User: Which surface does this antibody Fv cover on its target, the ArnR1-like winged helix-turn-helix domain-containing protein from Nitrosotenuis?

Target: MKIENKRQKSRTAARRIDTEVVKRIITILHDDGNEKKTKISLKAHLSYDKCLSYLEWLELMGLIRKENDDQDSELINLTEKGNELYLKYSEDRNSITIEDS

Starting Fv: VH: QVQLVQSGAEVKKPGASVKVSCKASGYISKNSTIHWVRQAPGQRLEWMGWIKPKSGETRYSQKFQDRVTITRDTSTTTAYMELSSLRSEDTAVYYCALQEFIEIFGVIAIWGQGTMVTVSS VL: DIVMTQSPDSLAVSLGERATINCKSSQSLLDNNGSPINFAWYQQKPGQPPNLLIYWLVILNSGVPDRFSGSGSGTDFTLTISSLQAEDVAVYYCHQSYRSPYTFGGGTKVEIK

Model: It spans several helices and a loop. The heavy chain covers target T19, V22, L85, K88 and D92, while the light chain covers W57, M61, K81 and the loop from R15 to I17. Numbering is sequential along each chain. All structures and binding changes here come from a model's predictions, not from measurement. Each mutant is compared with the baseline, the best design so far.

User: Light-chain V58, in CDR-L2, grazes target R15. How does V58T look for binding?

Model: Unremarkable, with predicted binding about the same, so the baseline stays. The pose shifts and threonine brushes R15 and W57. It resembles valine in size and branching, which probably matters little at so loose a contact.

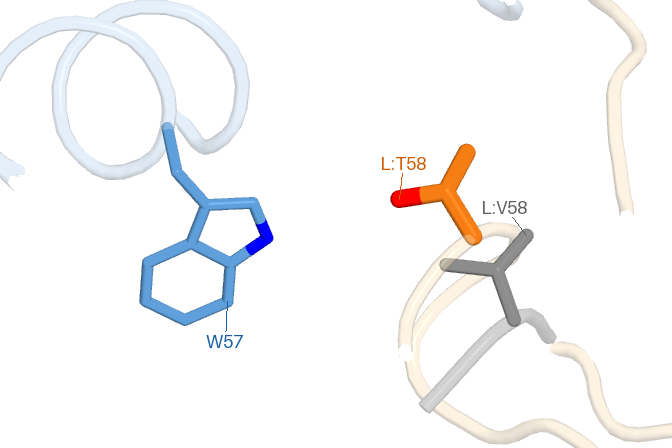
Light-chain V58T beside target W57, with the old side chain gray, the new one orange and the target blue. Here and below, any dashes link polar atoms that lie close in one sampled model; the description keeps to bonds found in a majority of the models.

User: Light-chain I59 rests against target R15, I17 and W57. How would you characterise the impact of I59Y on the bound state?

Model: It is predicted to be destabilised, so I59 stays. Tyrosine reaches the same residues, but the pose moves, costing the light-chain D31 salt bridge to target K81 and a backbone hydrogen bond to R15. The site seems to prefer a compact aliphatic group.

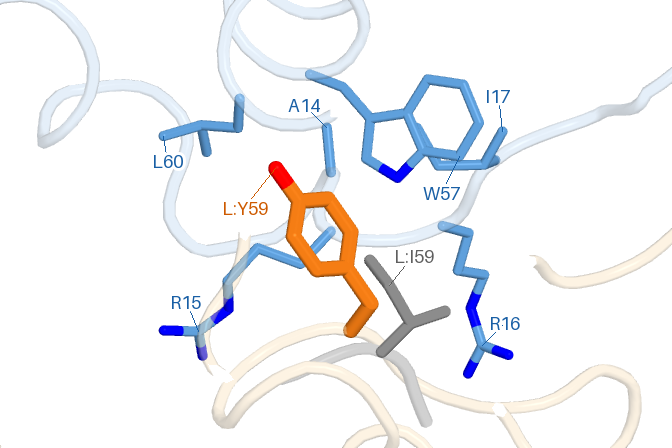
Light-chain I59Y with target R15, I17 and W57.

User: Heavy-chain N31 skims target K88, E91 and D92, and light-chain S100 has no lasting contact. Which way does heavy-chain N31H with light-chain S100G shift affinity?

Model: Neither way; predicted affinity hardly moves, and neither is kept. Histidine lies against K88 and hydrogen-bonds to E91, while G100 stays clear. In the shifted pose, heavy-chain F101 and E103 also gain contacts, so the contacts don't explain the flat result.

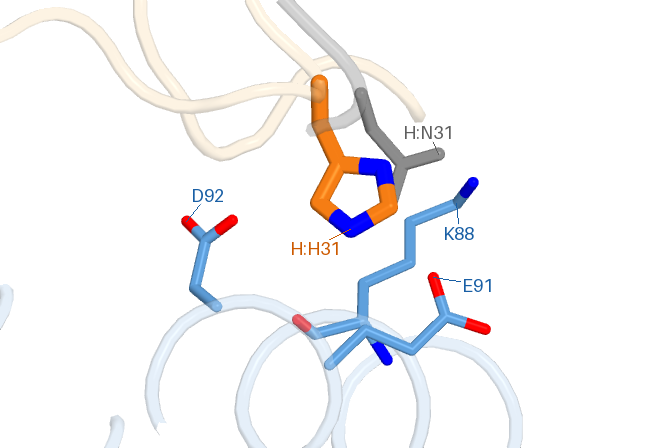
Heavy-chain N31H with target K88, E91 and D92.

User: Heavy-chain I102 grazes target T19, K23 and D92. Light-chain S35 sits on M61, and light-chain L60 lies against R16, bonding backbone to backbone with R15. Would heavy-chain I102F with light-chain S35E/L60Y be an upgrade?

Model: No, a large predicted downgrade, and it is dropped. The model cannot place this mutant reliably. Added bulk or a charge against methionine could be responsible, but the mutations can't be separated.

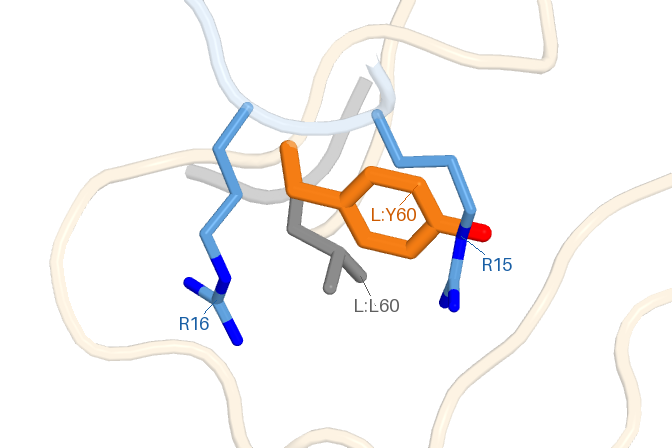
Light-chain L60Y, overlaid on the baseline pose, with target R15 and R16.

User: Heavy-chain S29 hydrogen-bonds to target D92, heavy-chain E103 brushes T19, and light-chain S35 sits on M61. How does heavy-chain S29G/E103G with light-chain S35A look?

Model: Promising: predicted binding improves, and this becomes the baseline. Contacts are faint for all three: G29 with D92, G103 with T19, E20, K23 and Y89, and A35 with M61 and G62. The pose shifts, and heavy-chain K30 and N31 gain backbone hydrogen bonds to D92, though light-chain W56 and I59 lose some packing. Smaller side chains may let the heavy-chain loops settle closer, but no single mutation can take the credit.

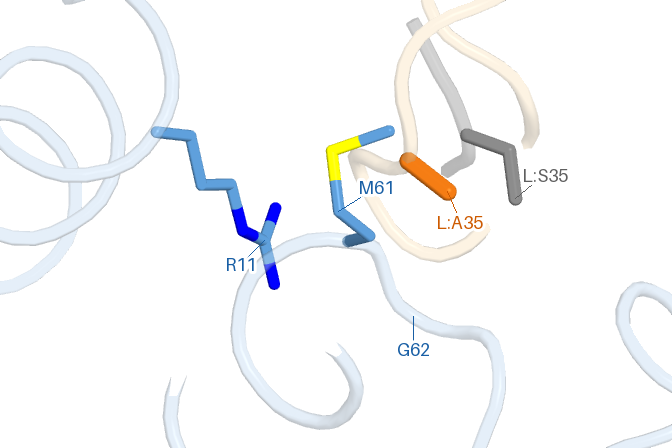
Light-chain S35A with target R11, M61 and G62, the earlier binder overlaid on the mutant's pose.

User: Heavy-chain Y27 grazes target D92, heavy-chain I104 nestles among V22, K23, I26, L85 and Y89, and light-chain I59 leans on W57. What does heavy-chain Y27S/I104L with light-chain I59Y do to the bound state?

Model: It is strongly destabilised in the prediction, with no trustworthy pose, so the baseline holds. I59Y is already unfavourable alone, and leucine's different branching may fit the I104 pocket poorly.

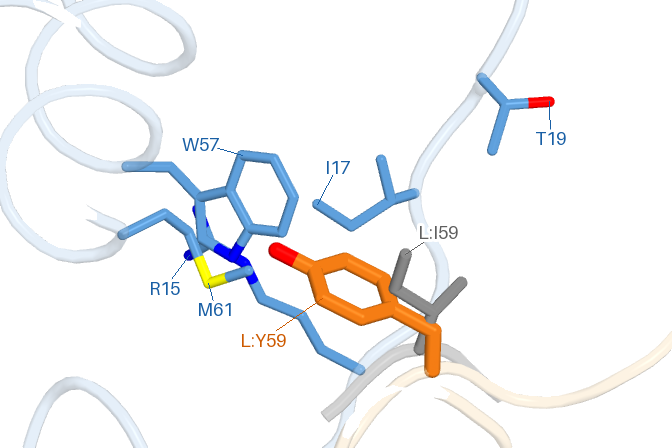
Light-chain I59Y, overlaid on the baseline pose, with target R15, I17, W57 and M61.

User: Neither heavy-chain G106 nor light-chain N33 holds a steady contact. Predict the direction of affinity for heavy-chain G106L with light-chain N33Y.

Model: Upward; predicted affinity rises, and both are carried forward. L106 stays off the target and Y33 only skims R7 and G62. The pose shifts, and the heavy chain actually loses backbone bonds to D92 and F105's contact with L85. The contacts don't explain the gain, though replacing glycine might stiffen CDR-H3.

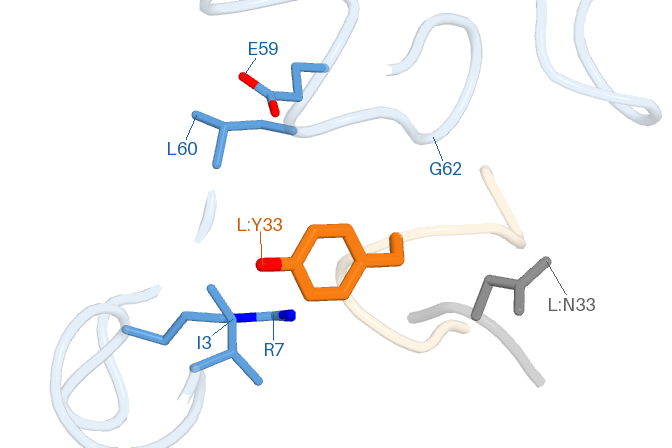
Light-chain N33Y with target R7 and G62, the earlier binder overlaid on the mutant's pose.

User: Heavy-chain K30 makes backbone hydrogen bonds to target D92 and S95, heavy-chain F105 lies against T19, V22, W57 and L63, and light-chain Y33 skims R7 and G62. Suppose someone swapped in heavy-chain K30R/F105Y with light-chain Y33S. An upgrade?

Model: No, a steep predicted downgrade, and it is discarded. No dependable pose emerges. A hydroxyl in the greasy F105 pocket could be costly, though the other mutations may contribute.

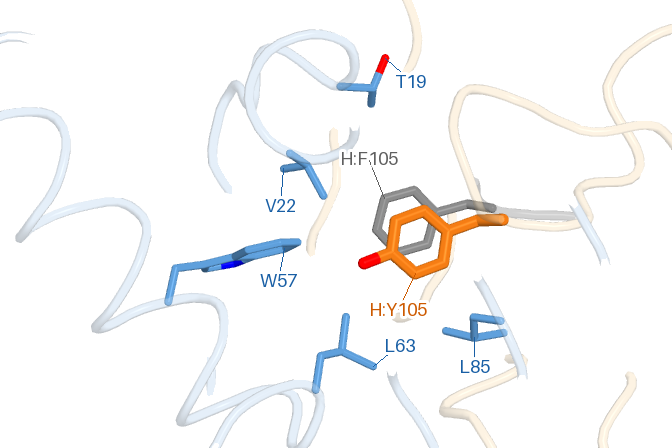
Heavy-chain F105Y, overlaid on the baseline pose, with target T19, V22, W57, L63 and L85.

User: Heavy-chain F101 lies across target K88, Y89 and D92, while light-chain D31 now has no stable contact. How does heavy-chain F101S with light-chain D31G look?

Model: Very poor; predicted binding deteriorates sharply, and the baseline stands. The model cannot settle on a pose. Losing the ring that covers this helix is a plausible cause, although glycine could also loosen CDR-L1.

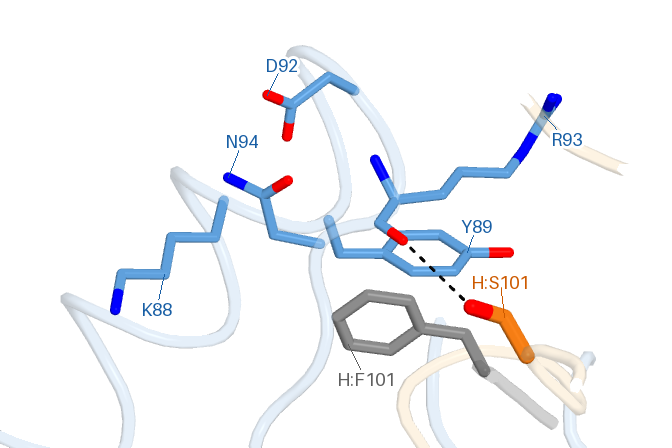
Heavy-chain F101S with target K88, Y89 and D92.

User: With heavy-chain F101 on that same patch and light-chain I59 on target W57, how do heavy-chain F101Y and light-chain I59D together affect the bound state?

Model: It is predicted to be greatly destabilised, again without a reliable pose, and neither is kept. Aspartate puts a charge against tryptophan in place of a hydrophobic contact, which may be enough to explain this. F101Y can't be judged separately.

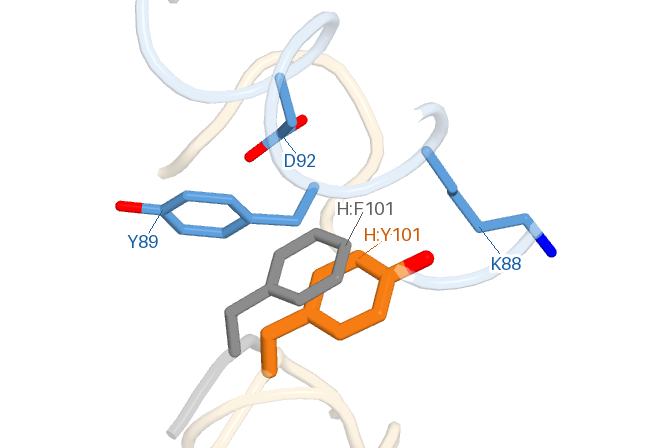
Heavy-chain F101Y, overlaid on the baseline pose, with target K88, Y89 and D92.

User: Heavy-chain S32 just reaches target D92, and light-chain D31 has no firm partner. Where does heavy-chain S32M with light-chain D31P send affinity?

Model: In neither direction; it is expected to stay about level, so the baseline remains. M32 only brushes D92, and P31 stays clear. As the pose shifts, heavy-chain N31 gains hydrogen bonds to E91 and D92, while light-chain P36 and V58 slip off M61. These changes may cancel.

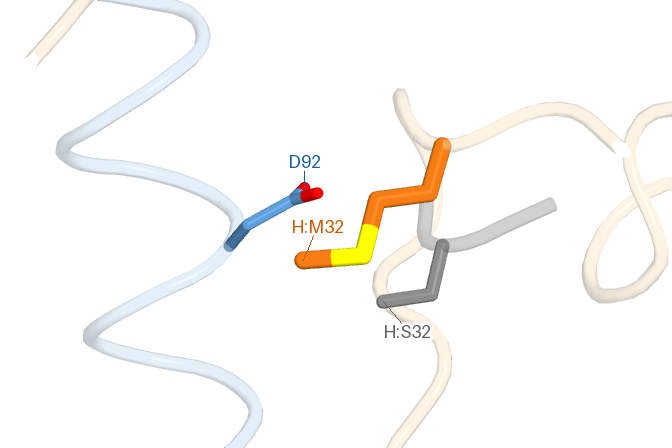
Heavy-chain S32M beside target D92.

User: Heavy-chain G26 and light-chain N32 make no steady contact, and heavy-chain F101 covers target K88, Y89 and D92. Would heavy-chain G26M/F101W with light-chain N32I be an upgrade?

Model: No, a predicted downgrade, and it is set aside. Tryptophan keeps those contacts and adds a hydrogen bond to D92, while M26 and I32 stay off the target. The contacts don't account for the loss; any of the three might strain its loop.

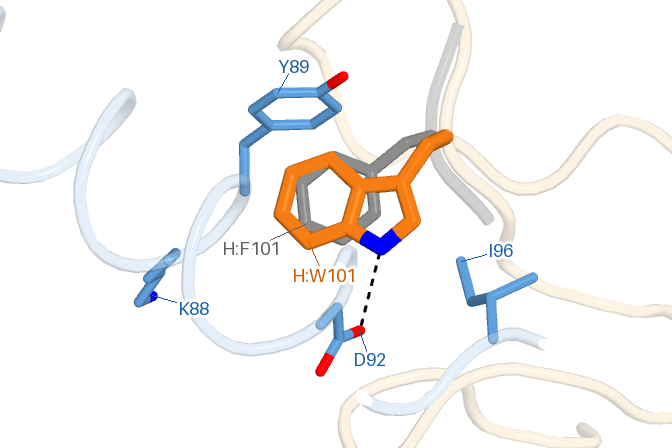
Heavy-chain F101W with target K88, Y89, D92 and I96.

User: Heavy-chain I28 has no regular contact, and light-chain I59 leans on target W57. How does heavy-chain I28F with light-chain I59Q look?

Model: Poor; predicted binding falls a long way, and the baseline is unchanged. The Fv adopts a different pose, with F28 still off the target. Glutamine lies against R15, I17 and W57 and hydrogen-bonds to the A14 and I17 backbone. Those bonds may not repay the loss of a nonpolar side chain, though I28F could share the blame.

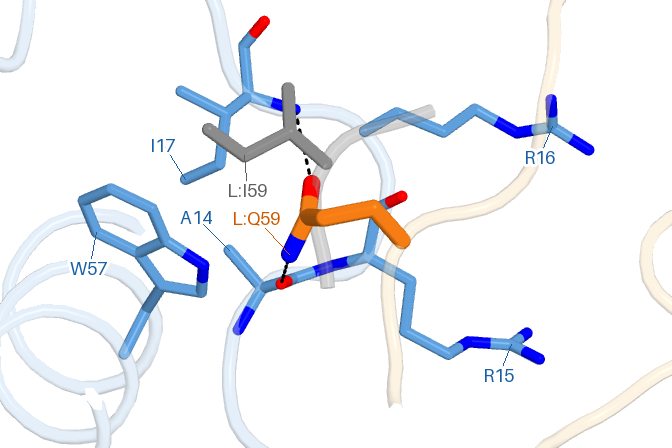
Light-chain I59Q with target A14, R15, I17 and W57.

User: Light-chain V58 now presses on target A13, W57 and M61, and its backbone bonds to that of R15. How would you characterise V58T's impact on this bound state?

Model: The modelled bound state is stabilised, making this the new baseline. Threonine keeps the R15 bond and M61 contact and reaches T12. Target L85 regains heavy-chain F105, while light-chain W56 meets M61 and I59 meets I17. The position is more engaged than in the starting design, which may be why the same mutation now matters.

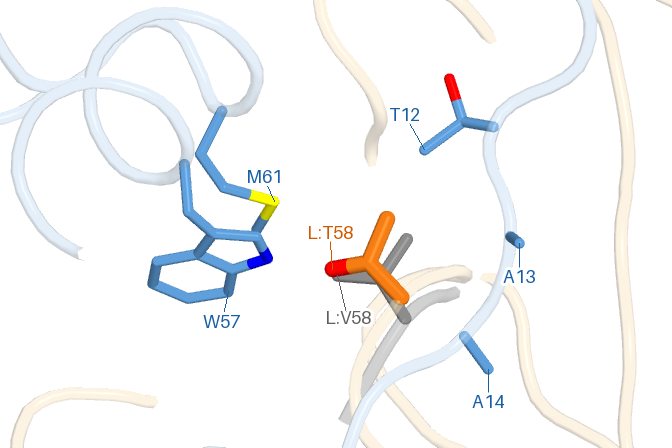
Light-chain V58T with target T12, A13, W57 and M61.

User: Heavy-chain N31 hydrogen-bonds to target D92 and the K88 backbone, while light-chain N32 has no settled contact. Which way does heavy-chain N31H with light-chain N32K shift affinity?

Model: Upward; affinity likely rises, and both join the baseline. Histidine rests on K88 and D92, keeps a backbone bond to D92 and hydrogen-bonds to E91. K32 lightly touches E80. Both plausibly suit these acidic neighbours, but N31H makes no net difference in its earlier pairing, so the gain may depend on K32 or the changed background.

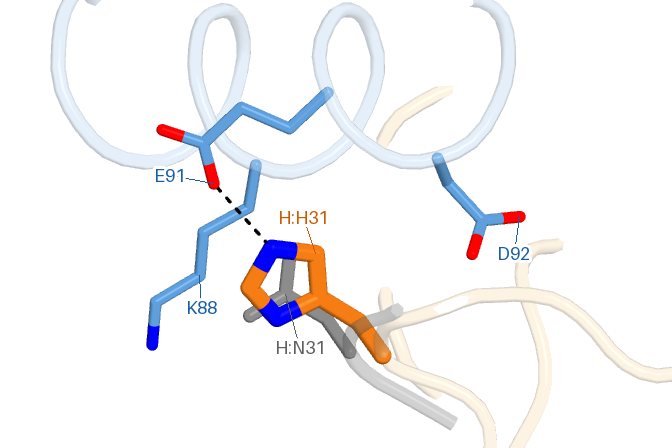
Heavy-chain N31H with target K88, E91 and D92.

User: Heavy-chain K30 forms a salt bridge with target E91 and a backbone bond to D92, while heavy-chain K54 has no persistent contact. Would heavy-chain K30R/K54Y be an upgrade?

Model: No, a large predicted downgrade, so the baseline stays. Arginine keeps the backbone bond but loses the salt bridge, and Y54 stays clear. Light-chain T58 also loses T12 and W57, and light-chain S71 its backbone bond to R11. Lysine may fit better, but K30R is never seen alone.

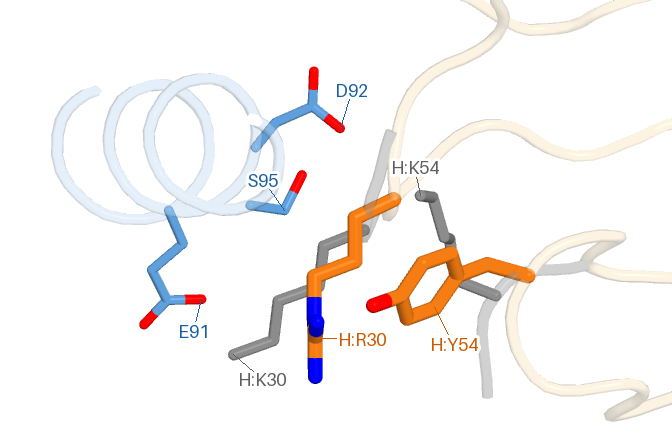
Heavy-chain K30R/K54Y with target E91, D92 and S95.

User: Which design comes out best overall?

Model: The one carrying heavy-chain S29G/N31H/E103G/G106L and light-chain N32K/N33Y/S35A/V58T. It has a confidently modelled interface and far better predicted binding than the start.

Final Fv: VH: QVQLVQSGAEVKKPGASVKVSCKASGYIGKHSTIHWVRQAPGQRLEWMGWIKPKSGETRYSQKFQDRVTITRDTSTTTAYMELSSLRSEDTAVYYCALQEFIGIFLVIAIWGQGTMVTVSS VL: DIVMTQSPDSLAVSLGERATINCKSSQSLLDKYGAPINFAWYQQKPGQPPNLLIYWLTILNSGVPDRFSGSGSGTDFTLTISSLQAEDVAVYYCHQSYRSPYTFGGGTKVEIK

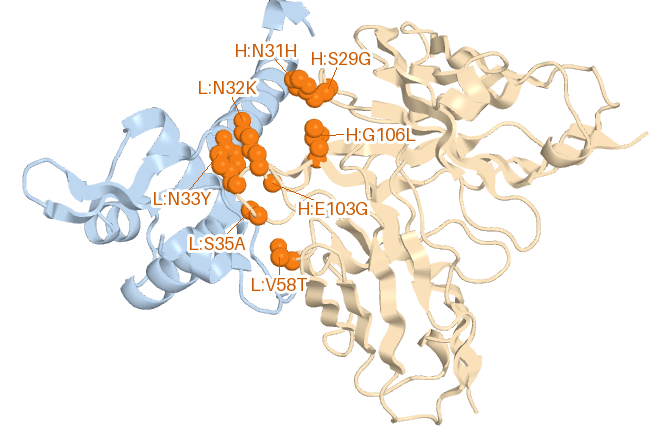
The whole final complex, with the target pale blue, the binder pale orange and side chains that differ from the start as orange spheres.

User: What does this target want from a binder?

Model: The predictions favor a hydrophobic centre. Heavy-chain I104 and F105 cover target V22, I26, W57, L63, L85 and Y89, with heavy-chain F101 across K88, Y89 and D92. Light-chain W56, T58 and I59 cover the W57 and M61 patch, with small A35 and P36 alongside.

Around that, they favor polar partners: heavy-chain K30 and H31 for target E91 and D92, and light-chain Y33 for E80, D31 for K81 and D66 for R16. CDR-L2 and the neighbouring framework hold the target's R11 to R16 loop, largely through backbone hydrogen bonds.

They argue against aromatic, polar or charged replacements for light-chain I59. Changes at heavy-chain K30, F101, I104 and F105 also look risky, although that evidence comes only from combined mutations. Extra hydrogen bonds do not guarantee better predicted binding, and a neutral mutation can be worth revisiting once the pose has moved.